# A helical minibinder against a YHS domain protein

Target, a YHS domain protein from an Anaerolineales bacterium: MSQLNLANNLAVHGYDVVAYFDNTPKVGDPVLSVEHGGAVYYFANADNKQRFEANPAQFVPAYGGWCAYAMSEGKQFDIDPRSFKIVNGRLHLFYDGVGGRTIDFWNESEVDRIKKAEAVWQNN

Starting binder: QSLPSYVLMEFFFPLMDRFAEVLKHAEGKSIEEIREEMEKEAEKVFKLLQKRIKEMGFSKKARKKMEKKFRRIQKLAIREELEKHVEKLAAAAQ

Computed backbone of the complex, before any changes:
């Protein structure tokens, strides 16, 4: 069973997964929440909550919300919710910390990284 | 100029895996004992990095730059992980 990146069932550190598609990461409000697929999602406003409810599959992060770069290396690693990219219509999230900005490493060989990450995730 | 950044990431994830294993067995240990164990694991990973970059044929100057950067990364990572551990202990005592 694929394991989701959750902290006390909360996805994406409480950031609004819909807001990323407006190119602005926003912290969600716990009062505006949805439970989906074993995860809790917070939203910054009612409109984003409604958009998620209408089509959750469109907005859930790729690779269970794990770092996409780490996934391409066969590892599950937590992310910085401000480090993101929309790839093929899906939210991708990345580790960004003392070890470096993995989004930069991803961008250096994105086509290969996508292939590797997809293969790893589908075999989990 | 700068080495491919993915080389350092190749060693960062194993470093963090080793730190997680140290913390998994941290019950009953002092913060200093945990730090010492993390430092031992970090040294093992550092030696693997040194071997890898030498085998890849990097110049001596480039290898020294990579080593210095990775030493800083190791030091910061140990500090961060210990701070999180201390915060967990403080929260559990509340």
């Amino acid at each position: 069973m694929s394991q989701l990146n959750l902290a006390n069932n909360l996805a994406v550190h409480g950031y609004d997964v819909v807001a990323y598609f407006d190119n602005t990461p926003k912290v969600g409000d716990p009062v505006l929440s949805v439970e989906h697929g074993g995860a809790v999602y917070y939203f910054a406003n009612a409109d984003n909550k409604q958009r998620f409810e209408a089509n959750p599959a469109q907005f859930v992060p790729a690779y269970g919300g794990w770092c996409a770069y780490a996934m391409s290396e066969g590892k599950q690693f937590d992310i910085d919710p401000r480090s993101f990219k929309i790839v093929n219509g899906r939210l991708h999230l990345f580790y960004d910390g003392v070890g470096g900005r993995t989004i930069d490493f991803w961008n250096e060989s994105e086509v290969d990284r996508i292939k590797k990450a997809e293969a790893v995730w589908q075999n989990n | 100029q700068s080495l491919p950044s993915y080389v350092l990431m190749e060693f960062f994830f194993p470093l963090m895996d080793r730190f997680a294993e140290v913390l998994k067995h941290a019950e009953g240990k002092s913060i200093e004992e945990i730090r010492e164990e993390m430092e031992k694991e970090a040294e093992k990973v550092f030696k693997l990095l040194q071997k890898r970059i030498k085998e890849m044929g990097f110049s001596k100057k480039a290898r020294k730059k990579m080593e210095k950067k990775f030493r800083r990364i190791q030091k910061l990572a140990i500090r961060e992980e210990l701070e999180k551990h201390v915060e967990k202990l403080a929260a559990a005592a509340q």

The site on the target combines helical residues, including Y69, A70, T102 and F105, with loop residues, including K75, F77, Y95, V98 and G99. Binder helix 1 lays S5, M9, F12, F13 and M16 against this largely nonpolar surface, and its D17 forms a salt bridge with target K75. From helix 3, binder L76 meets target V98.

All structures and outcomes here come from computer prediction, and none has been measured. Each mutant is built on the running best, initially the starting binder, and compared with it. Replacements always refer to the binder.

## Helix 1 and the aromatic patch

What does M9A+F12H do to helix 1? Predicted affinity decreases sharply, and the mutant has no reliable docked position. Binder M9 originally rests against target Y69, G99, T102 and F105, and F12 against target F77, Y95, V98 and G99. Shortening one and making the other more polar probably removes much hydrophobic burial, though their shares cannot be separated.

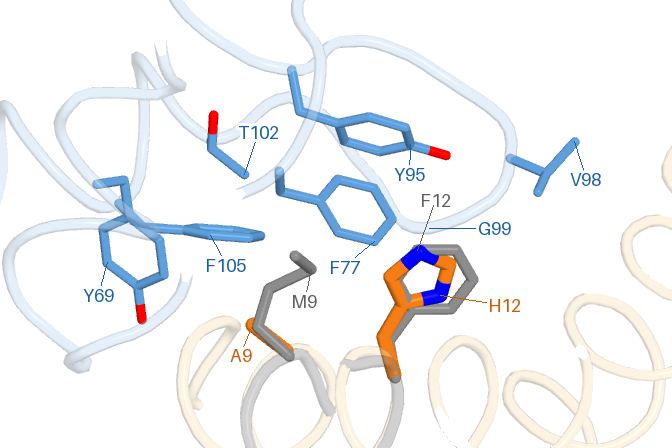
M9A+F12H laid onto the earlier design's pose near target Y69, F77, Y95 and F105, with old side chains gray, new ones orange and target residues blue. Here and below, any dashes link polar atoms that lie close in one sampled model; some don't hold up in repeat predictions, and the text doesn't count them.

How does M9Q+D17Y fare? It is predicted to be damaging. Binder Q9 only grazes target Y69, F105 and R113, while Y17 trades the salt bridge for packing against target A70, K75 and F77. The binder shifts, parting its F12 from target F77 and its F13 from target A70. Either replacement could be responsible.

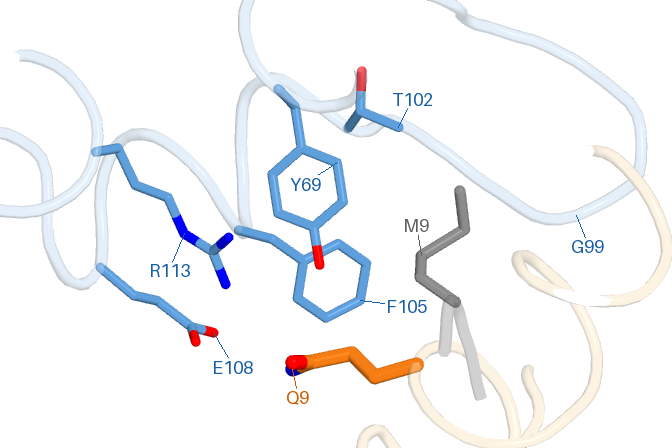
M9Q with target Y69, F105 and R113.

What about F12V alone? This is expected to hurt. Valine no longer reaches target F77 and just brushes Y95, V98 and G99. Binder M9 and I73 pick up contacts there, but the D17 salt bridge and the L76 contact with target V98 disappear. A short, branched side chain seems a poor substitute for the ring.

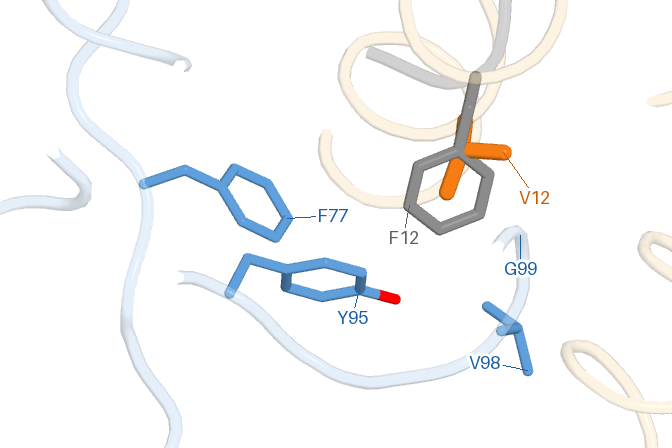
F12V with target F77, Y95, V98 and G99.

What follows from F12G+F13Y? The pair is predicted to be very damaging, leaving no credible binding mode. Glycine removes the side chain at binder position 12 and tends to destabilize helices. Tyrosine adds a hydroxyl where binder F13 lies against target Y69, A70, K75 and F77. Its own effect remains unknown.

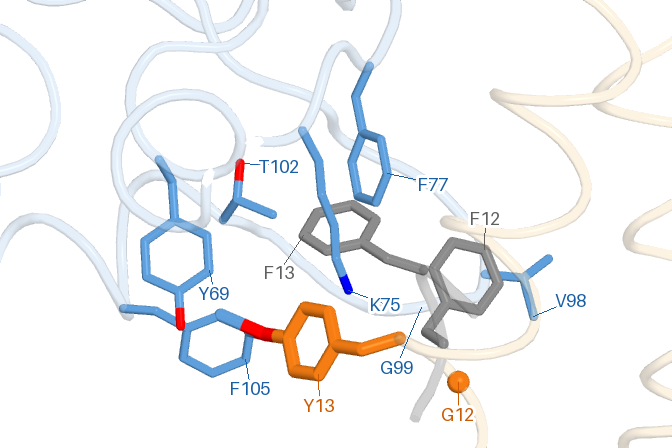
F12G+F13Y with target Y69, K75, F77 and V98.

How does S5N+A77L, spanning helices 1 and 3, compare? Predicted affinity decreases. Binder N5 retains the contact with target F105 and hydrogen bonds to target E108, while L77 presses on target V98, which alanine hardly reaches. Binder F12, however, loses V98. Leucine may be displacing it, although neither replacement is isolated.

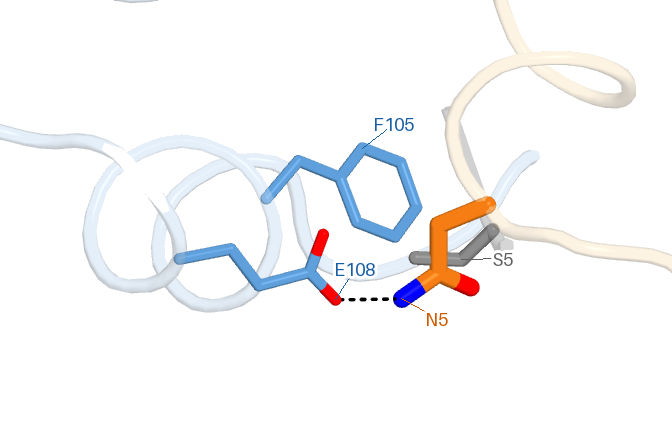
S5N with target F105 and E108.

What happens with F12L? It is expected to hurt severely, and no dependable complex emerges. Leucine is hydrophobic and larger than valine, yet fares worse, so size alone is no guide. Together these mutants suggest that the surface formed by target F77, Y95, V98 and G99 prefers a flat, nonpolar ring. The starting binder is still the running best.

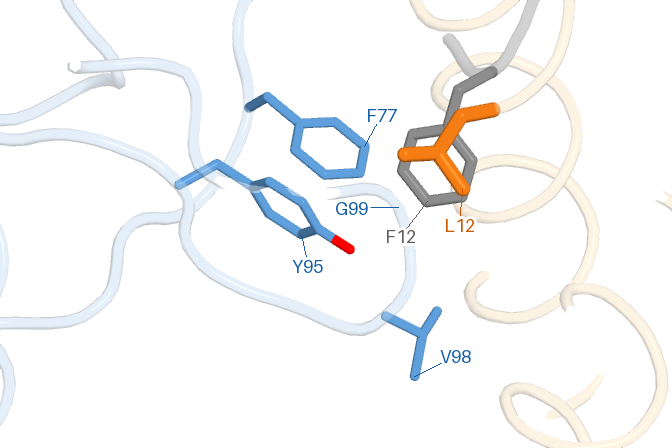
F12L with target F77, Y95, V98 and G99.

## Around target V98, K75 and F105

What is the effect of L76K in helix 3? It is predicted to be advantageous and becomes the running best. Like leucine, binder K76 lies against target V98, plausibly using the hydrocarbon stretch of its side chain. Binder M9 loses touch with target G99, and the contacts offer no clear reason for the gain.

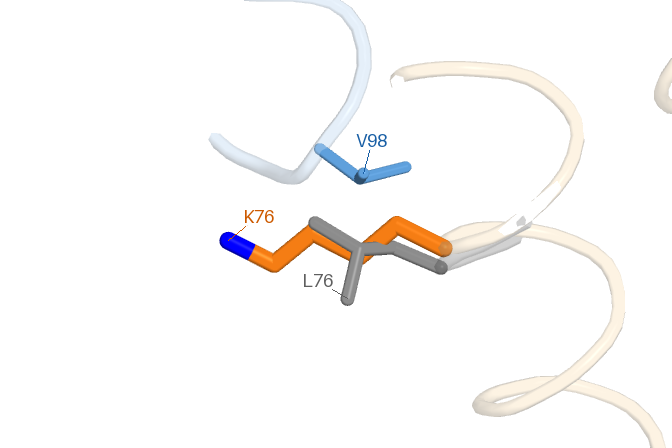
L76K with target V98.

Where does D17S in helix 1 lead? Predicted affinity decreases steeply. Short, uncharged serine gives up the salt bridge to target K75 and finds no lasting partner. The hydrogen bond from binder S5 to target E108, present in the running best, also goes. New contacts from binder M9 to target G99 and G100 do not compensate, which suggests that the negative charge is useful.

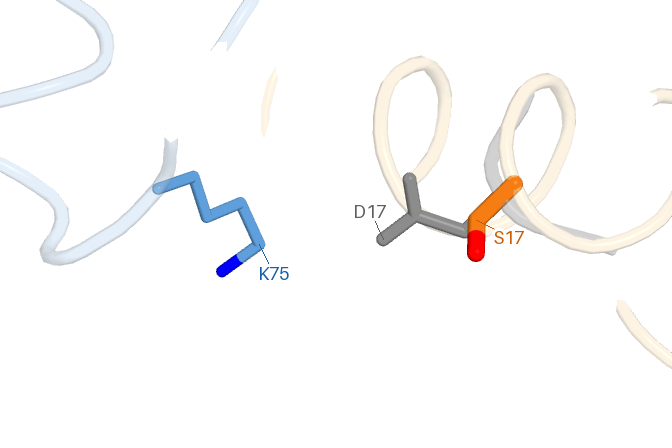
D17S with target K75.

How does M9F perform? It is expected to hurt. The ring keeps methionine's contacts with target Y69, T102 and F105 and adds Y95 and G99. Binder Y6 and F13 also gain partners, but S5 loses its bond to target E108. More contact need not mean a better fit, and flexible methionine may settle here more easily than a rigid ring.

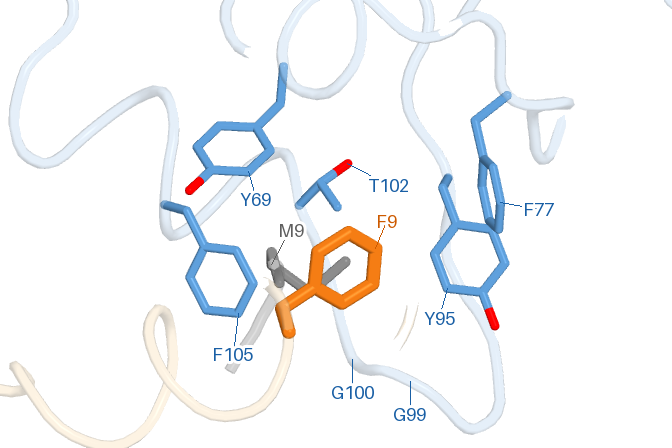
M9F with target Y69, Y95, G99, T102 and F105.

What does D17W bring? A large decrease in predicted affinity, with no trustworthy placement of the binder. Tryptophan cannot reproduce aspartate's charge pairing with target K75, and its bulk may be an added burden.

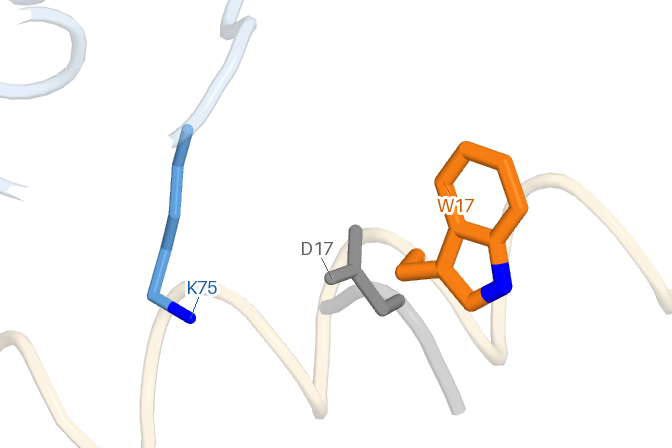
D17W with target K75.

## The supporting helices and the ends of helix 1

What comes of L48I+Q74E, in helices 2 and 3? The combination is predicted to be strongly damaging. Neither position holds a stable contact with the target, before or after, yet binder S5 loses its bond to target E108. An indirect effect through helix packing or charge is possible, but the contacts leave the size of the loss unexplained.

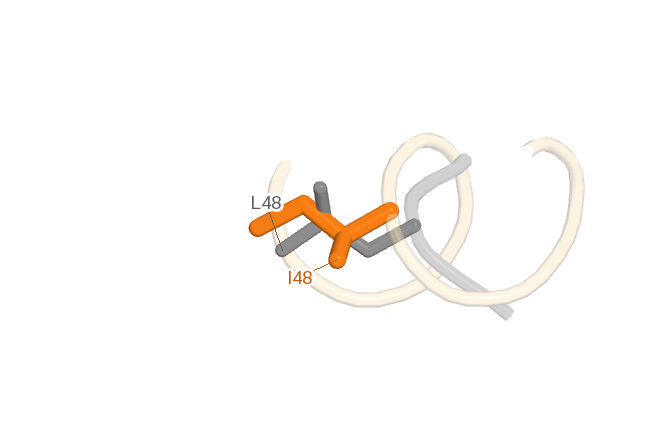
L48I, with no target residue close enough to be drawn.

What does S5L change? Predicted affinity decreases greatly. Leucine still lies against target F105, but it has no hydroxyl to bond with target E108. This position near the start of helix 1 appears to suit a small polar side chain.

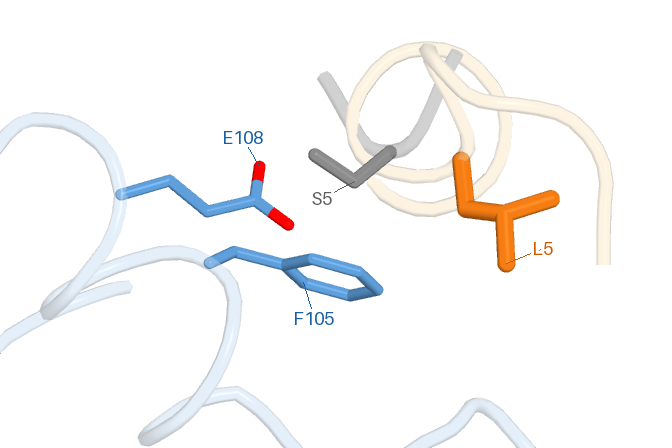
S5L with target F105 and E108.

How does Y6D+D17L in helix 1 turn out? It is expected to hurt badly, and the binder finds no convincing seat. Binder Y6 only skims target Y69 and R113, whereas D17 supplies the salt bridge to target K75. Losing that charge could be enough, judging from D17S and D17W, but Y6D may contribute.

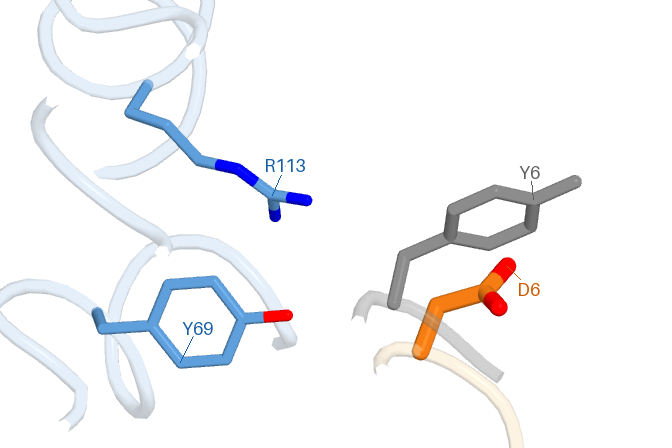
Y6D with target Y69 and R113.

What about I34L+K76L, in helices 2 and 3? Predicted affinity increases, and this mutant becomes the running best. Binder position 34 stays clear of the target, while the restored L76 meets target V98 just as lysine does. The design now differs from the start only by I34L, so that replacement appears useful, perhaps because leucine favors a helix more than isoleucine does. The contacts do not explain it, and the return to L76 is not shown to help on its own.

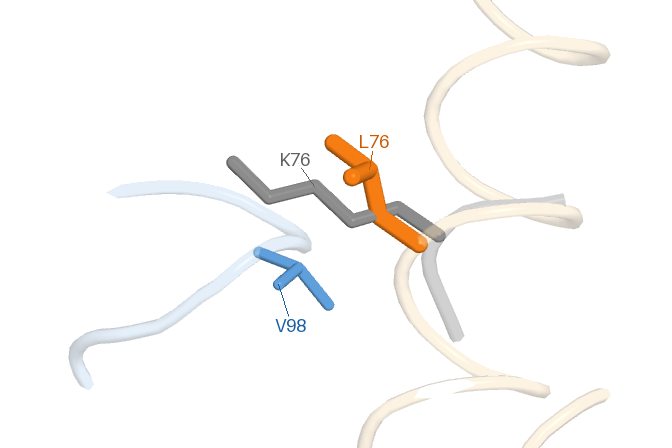
K76L with target V98.

## The rim of the interface

What is the result of E80F in helix 3? It is predicted to be highly damaging. Binder E80 makes glancing contact with target V98, but phenylalanine makes no persistent contact at all, and the bond from binder S5 to target E108 is lost. The ring may simply be left exposed where a charged group is more comfortable.

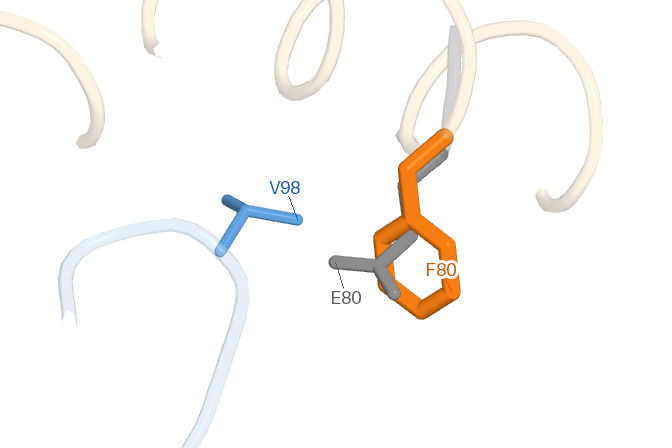
E80F with target V98.

How does D17E in helix 1 behave? It is predicted to be advantageous and is carried forward as the running best. Glutamate keeps the charge but drops the salt bridge to target K75, only brushing target Q76. Binder S2 now nestles against target G100 and F105 and hydrogen bonds to the backbone of target R101. Meanwhile binder M9 leaves target T102 and F105, and S5 releases target E108.

The gain may come from this reseating of the N-terminus. Neither the salt bridge nor the E108 bond is indispensable, although an acid still seems preferred at position 17.

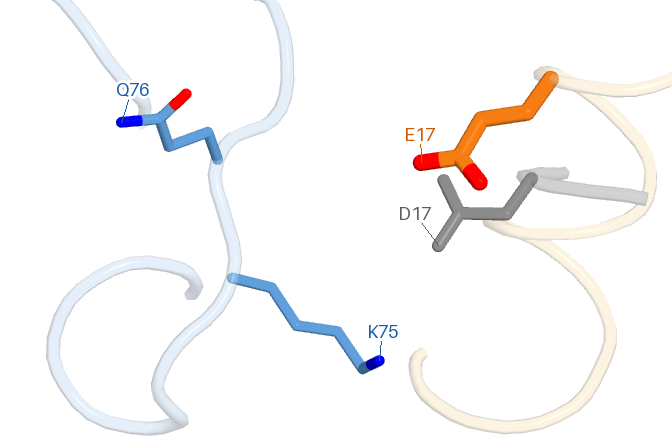
D17E with target K75 and Q76.

What does L3I+I73L do, in the N-terminal loop and helix 3? Predicted affinity decreases substantially. Binder L73 keeps isoleucine's contact with target V98, but I3 loses the backbone hydrogen bond that L3 makes with target G99, and binder S2 comes away from target G100, R101 and F105. Branching near the backbone at position 3 might disturb the loop, though I73L cannot be ruled out.

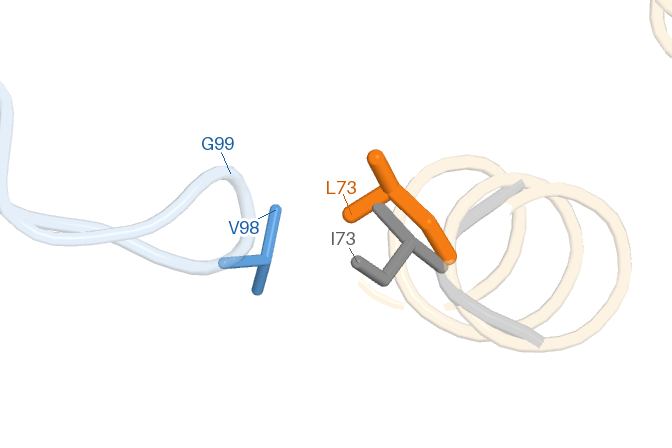
I73L with target V98 and G99, the old binder laid onto the new pose.

What happens with A77F in helix 3? It is expected to hurt a great deal, and no reliable complex is predicted. Binder A77 sits just within reach of target V98, so a ring probably crowds this spot. That fits the earlier loss with S5N+A77L.

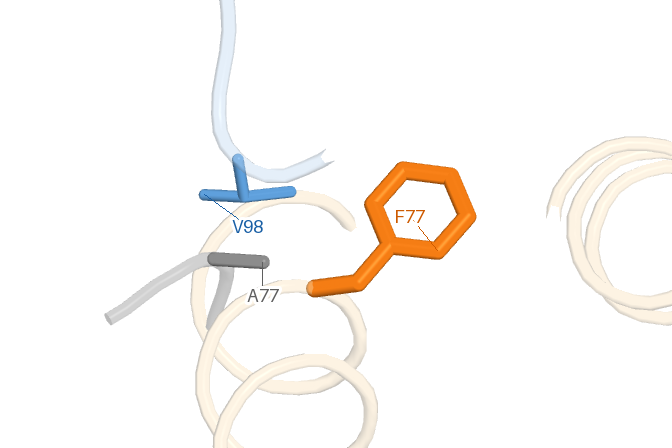
A77F with target V98.

## The whole interface

The best design overall carries I34L+D17E. Its predicted affinity is far higher than that of the start, and its interface is modelled with confidence.

Final binder: QSLPSYVLMEFFFPLMERFAEVLKHAEGKSIEELREEMEKEAEKVFKLLQKRIKEMGFSKKARKKMEKKFRRIQKLAIREELEKHVEKLAAAAQ

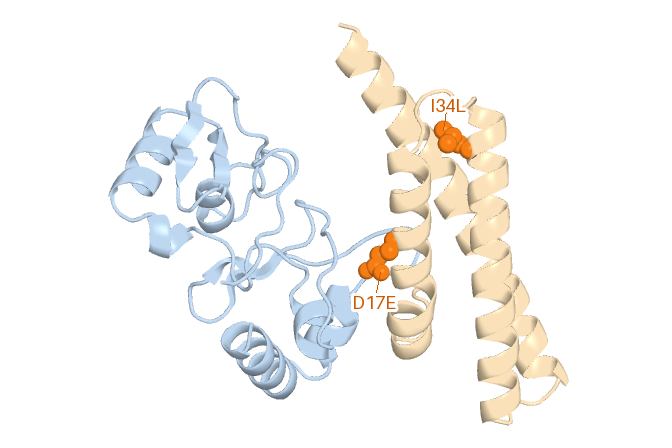
The final complex, with the target pale blue, the binder pale orange and side chains that differ from the start as orange spheres.

The predictions favor a hydrophobic face on binder helix 1, with phenylalanine at position 12 and flexible methionine at 9. In the final model, binder F12 covers target V98 and G99, and M9 meets target Y69, E73 and K75. Binder F13 lies against target F77 and Y95, M16 against F77 and L8 against G99, though none of these is varied alone.

At the edges, the predictions favor an acid at binder position 17, preferably glutamate, and serine at 5, which ends up hydrogen bonded to target Y69. Binder S2 and L3 hold the backbone of target R101 and G99. Target V98 is met by aliphatic side chains at binder positions 73 and 76, with lysine also acceptable at 76. Away from the target, leucine is favored at binder position 34.

The changes to avoid, by these predictions, are smaller or aliphatic residues at binder position 12, loss of the acid at 17, leucine at 5, and phenylalanine at 9, 77 or 80.